The target was a histidine phosphatase superfamily protein (Branch 1) from Flavobacteriaceae.

Target sequence: MLRHLIILCIACFSINVMSQIQNTDNITTYYFIRHAEKDRSNPSEKNPHLTAVGHQRAADWNDILQHITFDAVYATDYHRTKETAQPVAEKNNLQLTIYNTKAYYNEAFKLATQGKTVLVVGHSNTTPEFVNAVIGRNKYGPIDDANNGNLYIVTISDAFTNATLLTIN

Starting nanobody (VHH) binder, numbered sequentially: QVKLEESGGGLVQAGRSLRLSCAASEHLSSFKGMGWFRQAPGKERESVAVIFIGSGYTSYADSVKGRFTISRDNAKKTLYLQMNSLKPEDTAVYYCAARTRYFAGFDSWGQGTQVTVSS

Folding the sequences together gives this model.
């Protein structure tokens, strides 16, 4: 009777320790940025490319993020977001993954990015909305039209979700 | 004050090669970006090749891709431009430039070196 109780207690303790170890291993990290400076010379153009200044900003993002190893790079299907994402994607030997602003942070995205480090390039309105969806609360408002320097860092584990906003000018 | 000094310009026949050098007064790691720009008579100064110092990422003007290569030697504090398969359209004053801040323009410039490509 006593030996069976000791064996049972040891087995229960071992199960609890394994559960705690697994809870710390599944970390998802998202880096969110808005696209860089777009060409505004033709107001009727719905899908402008980046300006020269915008292309420099895209490459500067790659330098700023150089010490992060990305597993995936997501962009919406626009020239400006894809061009902003391209230097980081190239450095990490990744192809861009396209996402739809009408279906961001869905179950497919969550499954595909779980436990990964991911760059997500979006737009002044939809990027903060995406961040808010990840953290589960309405923390961040729309990005000012002249601001292309916001970096949102979101870390997710089973135990917590944390978000930090930096502005780099 | 940062000083940049170009050398290696001159007269060269079309189809030949030339290598430009830019000596910096500071270690290249103090910059965020360096590059080569050129200005032909009657035209605006244009970017030719840029290197992003942190990542080593390079960008080229379409007119020079596959012919020109930007590189550096950190020990010599020197930026290079290897110009192969030169064309008369490459005739310009070539400038070395550097910048010290992300998301900012180039703020340090050399005095330029003339490259003349004869047919």
């Amino acid at each position: 009777m006593l030996r069976h109780l000791i064996i049972l207690c040891i087995a229960c303790f071992s199960i609890n320790v394994m559960s705690q170890i697994q809870n710390t291993d599944n970390i998802t990290t998202y880096y969110f940025i808005r696209h860089a400076e777009k060409d505004r010379s033709n107001p009727s153009e719905k899908n402008p490319h980046l300006t020269a200044v915008g292309h420099q900003r895209a490459a500067d993002w790659n330098d700023i993020l150089q010490h992060i190893t990305f597993d995936a790079v997501y962009a919406t299907d626009y020239h400006r977001t894809k061009e902003t994402a391209q230097p980081v994607a190239e450095k990490n030997n990744l192809q861009l993954t396209i996402y739809n602003t009408k279906a961001y942070y869905n179950e497919a995205f969550k499954l595909a990015t779980q436990g990964k480090t991911v760059l997500v390039v979006g737009h002044s309105n939809t990027t903060p909305e995406f961040v808010n969806a990840v953290i589960g609360r309405n923390k961040y408002g729309p990005i000012d039209d002249a601001n292309n320097g916001n970096l949102y860092i979101v870390t997710i584990s089973d135990a917590f979700t944390n978000a930090t906003l930096l502005t780099i000018n | 004050q940062v000083k940049l000094e170009e050398s290696g310009g001159g007269l060269v026949q079309a189809g030949r090669s030339l290598r430009l050098s830019c000596a910096a007064s500071e270690h290249l790691s103090s910059f965020k970006g360096m590059g080569w720009f050129r200005q032909a008579p009657g035209k605006e100064r244009e970017s030719v090749a840029v290197i992003f110092i942190g990542s080593g990422y390079t960008s080229y003007a379409d007119s020079v891709k596959g012919r020109f290569t930007i590189s550096r030697d950190n020990a010599k504090k020197t930026l290079y431009l290897q110009m192969n398969s030169l064309k008369p359209e490459d005739t310009a004053v070539y400038y070395c430039a550097a910048r010290t801040r992300y998301f900012a323009g180039f703020d340090s410039w050399g005095q330029g070196t003339q490259v003349t490509v004869s047919s």

All structures and changes in binding described here were computed predictions, not laboratory measurements.

In trial 1, the predicted effect of p.Ile53Leu on binding was neutral. Binder Ile53, in CDR2, only grazed target Asp63, and leucine did the same. Rearranging a hydrophobic side chain with so little contact apparently mattered little, and the starting design remained the current lead.

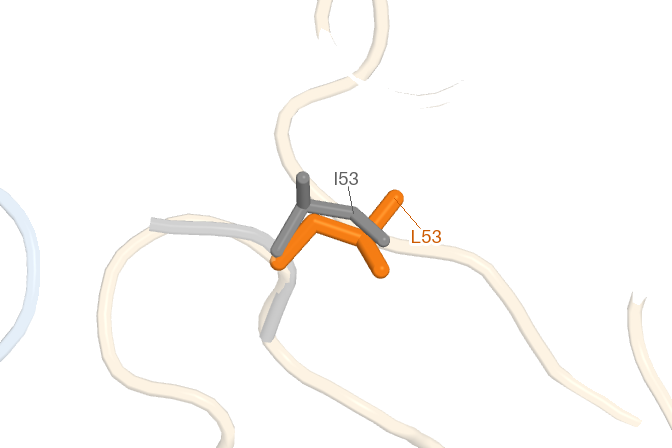
The p.Ile53Leu site, with the old side chain gray and the new one orange; target residues, blue in close-ups, were too distant to draw. The close-ups each come from a single predicted structure, whose polar contacts are dashed; the text counts only contacts that most of the models share.

Bearing p.Ile53Glu and p.Ser55Pro in trial 2, the binder was predicted to bind far less strongly than the current lead. Its CDR2 residue Ser55 had packed against target Asp63 and hydrogen-bonded to it through both backbone and side chain. The variant could not be placed reliably on the target. Proline lacks both a hydroxyl and a backbone NH, and glutamate could repel Asp63, so either substitution might have been responsible.

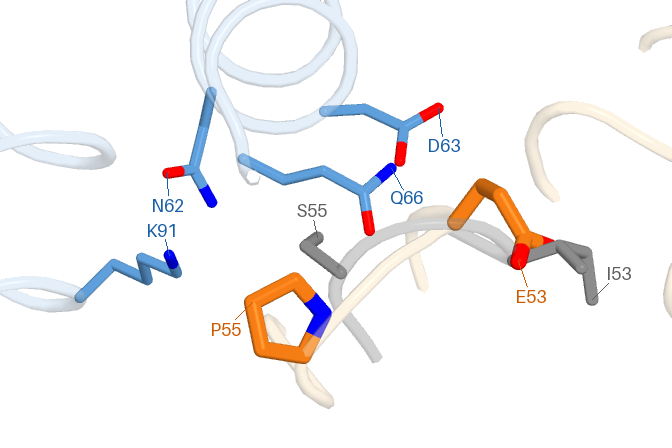
The p.Ile53Glu and p.Ser55Pro sites with target Asn62, Asp63, Gln66 and Lys91.

When p.Arg99Asn was introduced in trial 3, the modelled complex was far weaker. Binder Arg99, in CDR3, had rested against target Gln56 and formed a salt bridge with target Asp60. No dependable binding geometry emerged with asparagine, probably because a short, neutral side chain could not replace that charge pair.

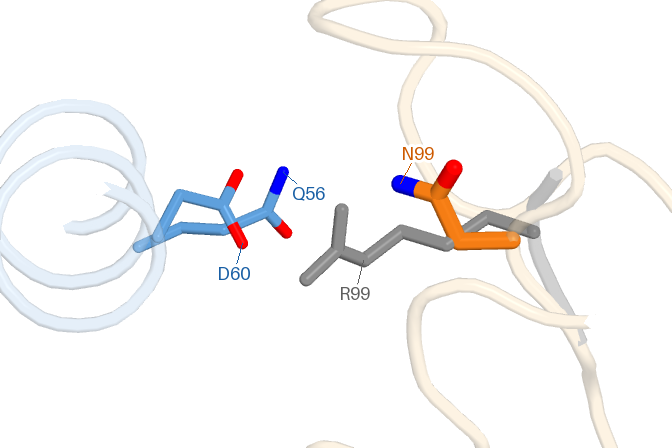
The p.Arg99Asn variant laid onto the earlier design's pose, with target Gln56 and Asp60.

For the variant with p.Ser55Thr and p.Tyr102Phe in trial 4, predicted affinity rose relative to the current lead. Binder Thr55 kept serine's hydrogen bonds and packing with target Asp63 and, being larger by a methyl group, also reached target Asn62. In CDR3, Phe102 lay against target Asp60, Asp63 and Ile64, as tyrosine had. This trial alone could not apportion the gain, and both substitutions were carried forward.

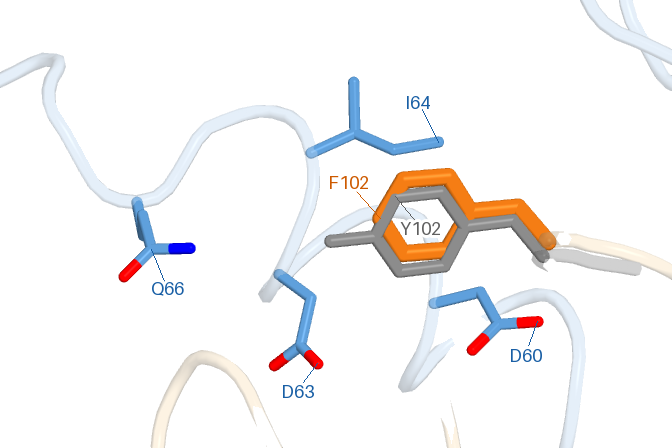
The p.Tyr102Phe site with target Asp60, Asp63, Ile64 and Gln66.

The p.Tyr57Gln variant of trial 5 had much lower computed affinity than the current lead. Binder Tyr57, in CDR2, had covered target Ala59, and with glutamine the binder's placement became uncertain. A broad ring probably suited the small nonpolar alanine better than a flexible amide did.

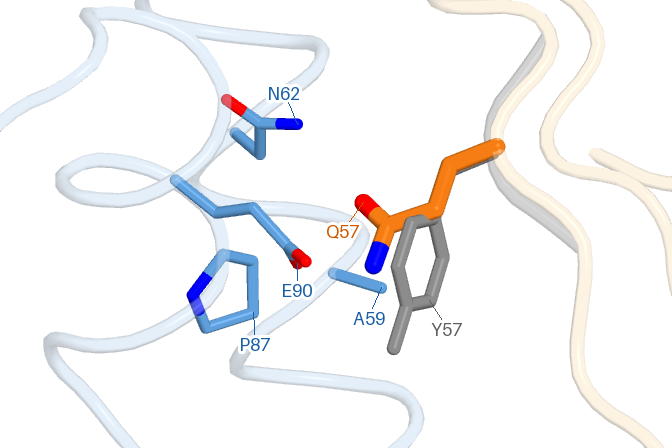
The p.Tyr57Gln variant laid onto the earlier design's pose, with target Ala59, Asn62, Pro87 and Glu90.

Trial 6 evaluated p.Gly105Glu, and the prediction for binding was favorable. Neither glycine nor glutamate at this CDR3 position made persistent contact with the target, so the contacts did not explain the gain. Replacing glycine may have restricted the loop's flexibility. The variant became the current lead.

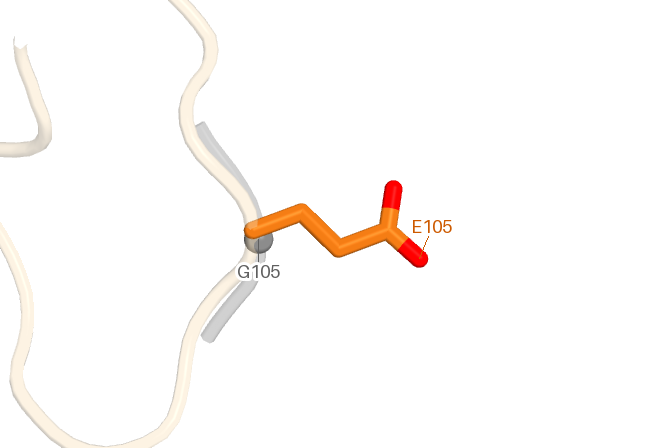
The p.Gly105Glu site, with no target residue near enough to draw.

In trial 7, the predicted effect of p.Gly54Lys with p.Phe103Ile was strongly negative. The backbone of binder Gly54, in CDR2, had hydrogen-bonded to target Asp63. Binder Phe103, in CDR3, had nestled among target Arg57, Asp60, Trp61, Ile64 and Ile168, with a backbone hydrogen bond to Asp60. The variant had no well-defined bound position. Lysine may have strained CDR2, or isoleucine may have filled the ring's space poorly.

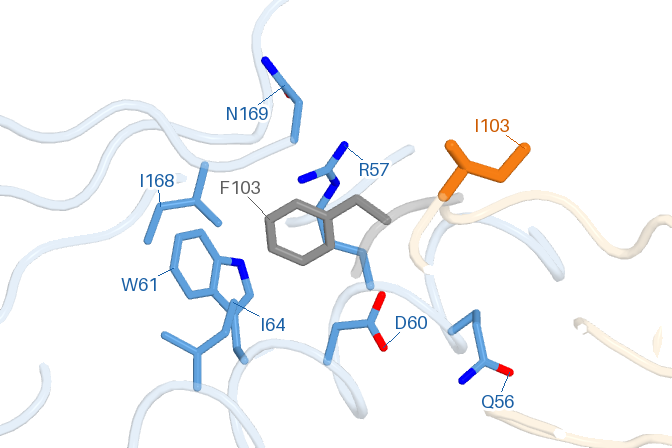
The p.Phe103Ile site with target residues including Arg57, Asp60, Trp61, Ile64 and Ile168.

Carrying p.Phe102Leu and p.Ala104Val in trial 8, the binder was expected to hold the target much less strongly. In the current lead's CDR3, Phe102 lay against target Asp60, Asp63 and Ile64, and the Ala104 backbone hydrogen-bonded to target Gln56. No trustworthy arrangement was found for the variant. Loss of the flat ring and crowding by the branched valine were both plausible causes.

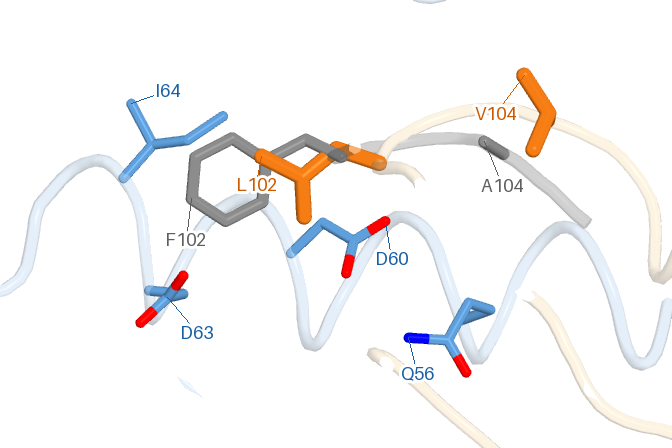
The p.Phe102Leu and p.Ala104Val sites with target Gln56, Asp60, Asp63 and Ile64.

When p.Phe106Tyr was introduced in trial 9, the predicted complex was tighter. This CDR3 residue only brushed target Gln56 before and after, so the contacts offered no explanation, although a hydroxyl could suit a partly exposed position. Tyr106 joined Thr55, Phe102 and Glu105 in the current lead.

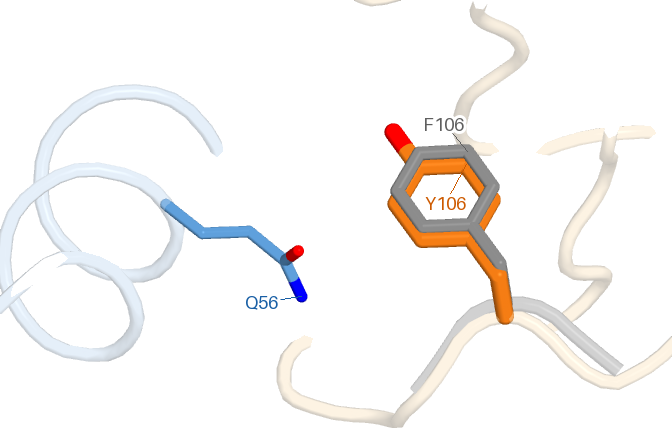
The p.Phe106Tyr site with target Gln56.

For the p.Thr55Val variant in trial 10, computed affinity fell sharply relative to the current lead. Binder Val55 retained the backbone hydrogen bond and packing with target Asp63, but lost the side-chain hydrogen bond and touched target Gln66 in place of Asn62. Valine has nearly threonine's shape, with a methyl replacing the hydroxyl, which pointed to the hydroxyl's bond with Asp63 as the important loss.

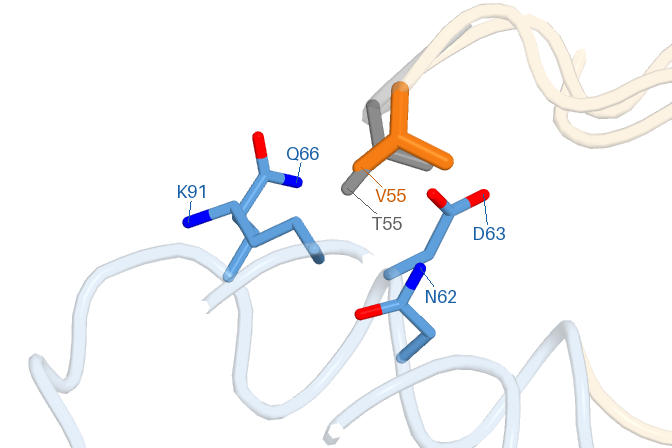
The p.Thr55Val site with target Asn62, Asp63, Gln66 and Lys91.

The trial 11 variant, with p.Phe52Tyr and p.Thr55Arg, had far lower predicted affinity than the current lead. Binder Phe52, in CDR2, had lain across target Gln56, Ala59 and Asp60, while binder Thr55 engaged target Asn62 and Asp63. The variant could not be positioned with confidence. Despite its complementary charge, arginine may have been too long to replace threonine beside Asp63, and the added hydroxyl at position 52 may also have interfered.

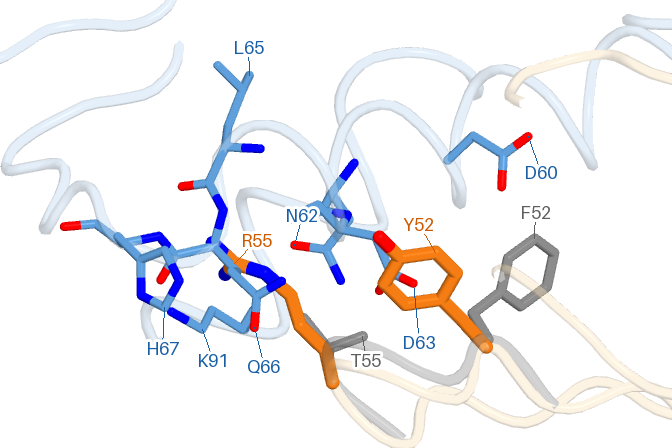
The p.Phe52Tyr and p.Thr55Arg variant laid onto the earlier design's pose, with target residues including Asp60, Asn62, Asp63 and Gln66.

Trial 12 tested p.Phe102Met, and the prediction was strongly unfavorable. The binder's ring had covered target Asp60, Asp63 and Ile64, and methionine left the binding mode unresolved. This single substitution suggested that hydrophobicity alone was insufficient, and that this helical surface suited a flat, rigid side chain.

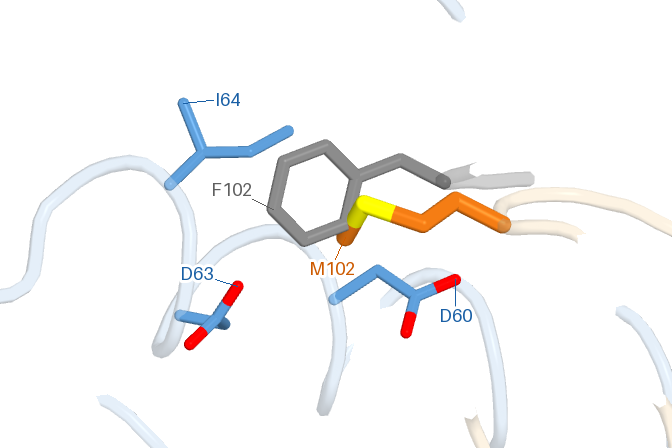
The p.Phe102Met site with target Asp60, Asp63 and Ile64.

In trial 13, the computed effect of p.Phe103Tyr on binding was strongly negative. The neighbors of binder Phe103 had included the hydrophobic target residues Trp61, Ile64 and Ile168, and no reliable complex emerged with tyrosine. Burying a hydroxyl takes both room and a hydrogen-bond partner, and this site probably lacked one or both.

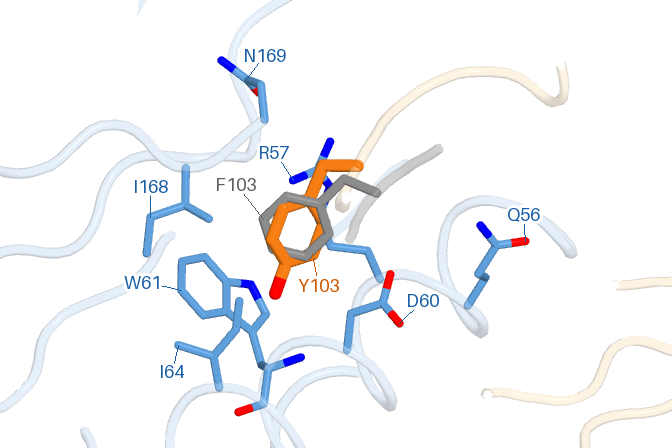
The p.Phe103Tyr site with target residues including Arg57, Asp60, Trp61, Ile64 and Ile168.

Bearing p.Phe102Tyr in trial 14, the binder was predicted to bind with about the same strength as the current lead. The restored tyrosine met target Asp60, Asp63 and Ile64 just as phenylalanine had, although elsewhere binder Tyr57 lost its contact with target Pro87. Either ring evidently served, which suggested that the gain in trial 4 owed more to p.Ser55Thr. The current lead kept Phe102.

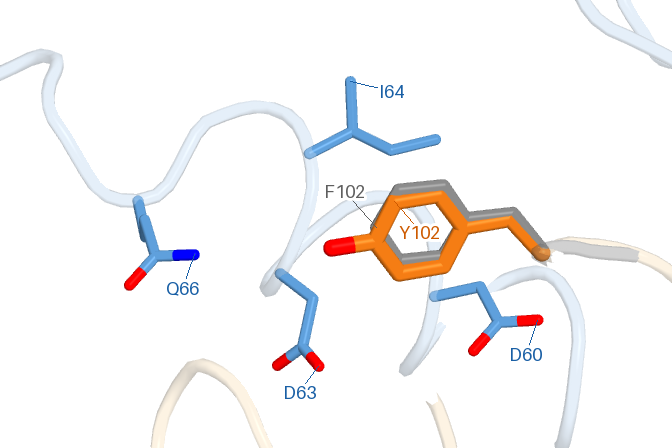
The p.Phe102Tyr site with target Asp60, Asp63, Ile64 and Gln66.

When p.Phe52Trp and p.Phe103Leu were introduced in trial 15, the modelled complex was much weaker. Binder Phe52 had covered target Gln56, Ala59 and Asp60, and binder Phe103 had occupied the patch around target Trp61, Ile64 and Ile168. Where the variant would sit was unclear. Tryptophan may have been too bulky, or leucine too small and nonplanar, but the two effects could not be separated.

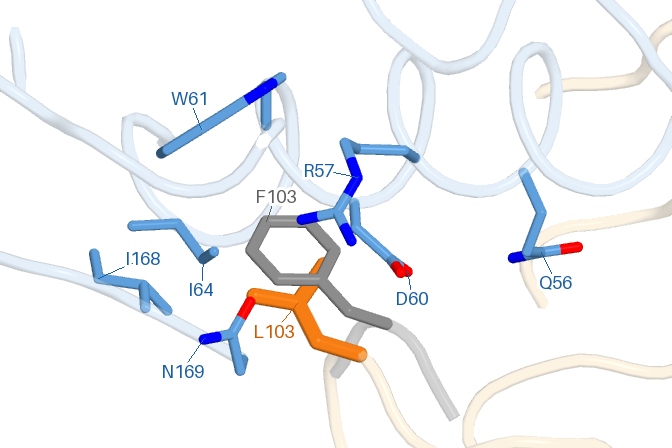
The p.Phe103Leu site with target residues including Arg57, Asp60, Trp61, Ile64 and Ile168.

For the p.Arg99Tyr variant in trial 16, predicted affinity fell far below that of the current lead. Binder Arg99 had packed against target Gln56 and paired with target Asp60, and tyrosine gave no credible bound arrangement. A large neutral residue thus fared like the small neutral asparagine, consistent with a need for arginine's positive charge and reach.

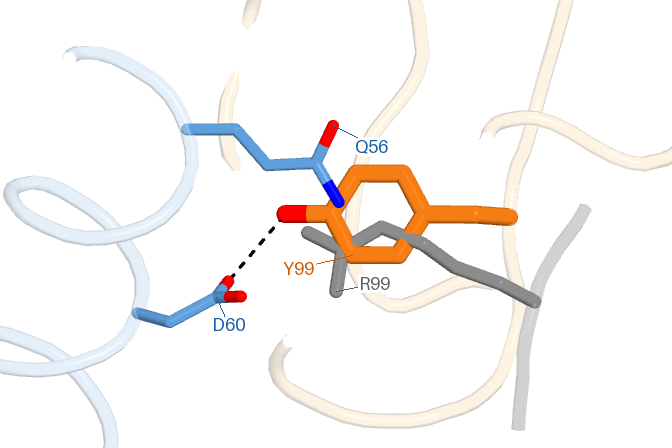
The p.Arg99Tyr site with target Gln56 and Asp60.

The best design overall was the one from trial 9, carrying p.Ser55Thr, p.Tyr102Phe, p.Gly105Glu and p.Phe106Tyr. It was predicted to bind far better than the starting design, and its interface was modelled with confidence.

Final binder sequence: QVKLEESGGGLVQAGRSLRLSCAASEHLSSFKGMGWFRQAPGKERESVAVIFIGTGYTSYADSVKGRFTISRDNAKKTLYLQMNSLKPEDTAVYYCAARTRFFAEYDSWGQGTQVTVSS

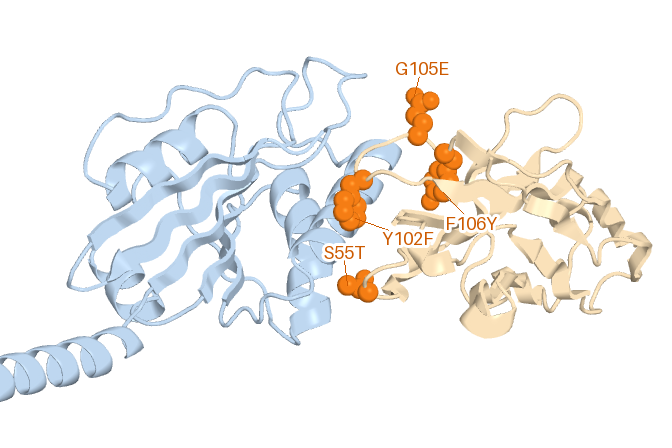
The whole final complex, with the target pale blue, the binder pale orange and the side chains that differ from the start as orange spheres.

Overall, the predictions favored a binder that met the target's helical Asp60 and Asp63 with polar partners and covered the surrounding surface with aromatic rings. For target Asp60, this meant a salt bridge from binder Arg99. For target Asp63, it meant a small hydroxyl-bearing residue at binder position 55, probably best threonine, along with backbone hydrogen bonds from binder residues 53 to 55. The favored binder rings were phenylalanine at 103, against target Trp61, Ile64 and Ile168; phenylalanine or tyrosine at 102; and tyrosine at 57, over target Ala59 and Pro87. Binder Glu105 and Tyr106 were also favored, despite little or no target contact.

The predictions argued against removing the charge at binder position 99, the hydroxyl at 55 or the ring at 57 or 102, and against adding a hydroxyl at 103. Binder Phe52, Gly54 and Ala104 also contacted the target and appeared safest left alone, although each was changed only alongside another substitution.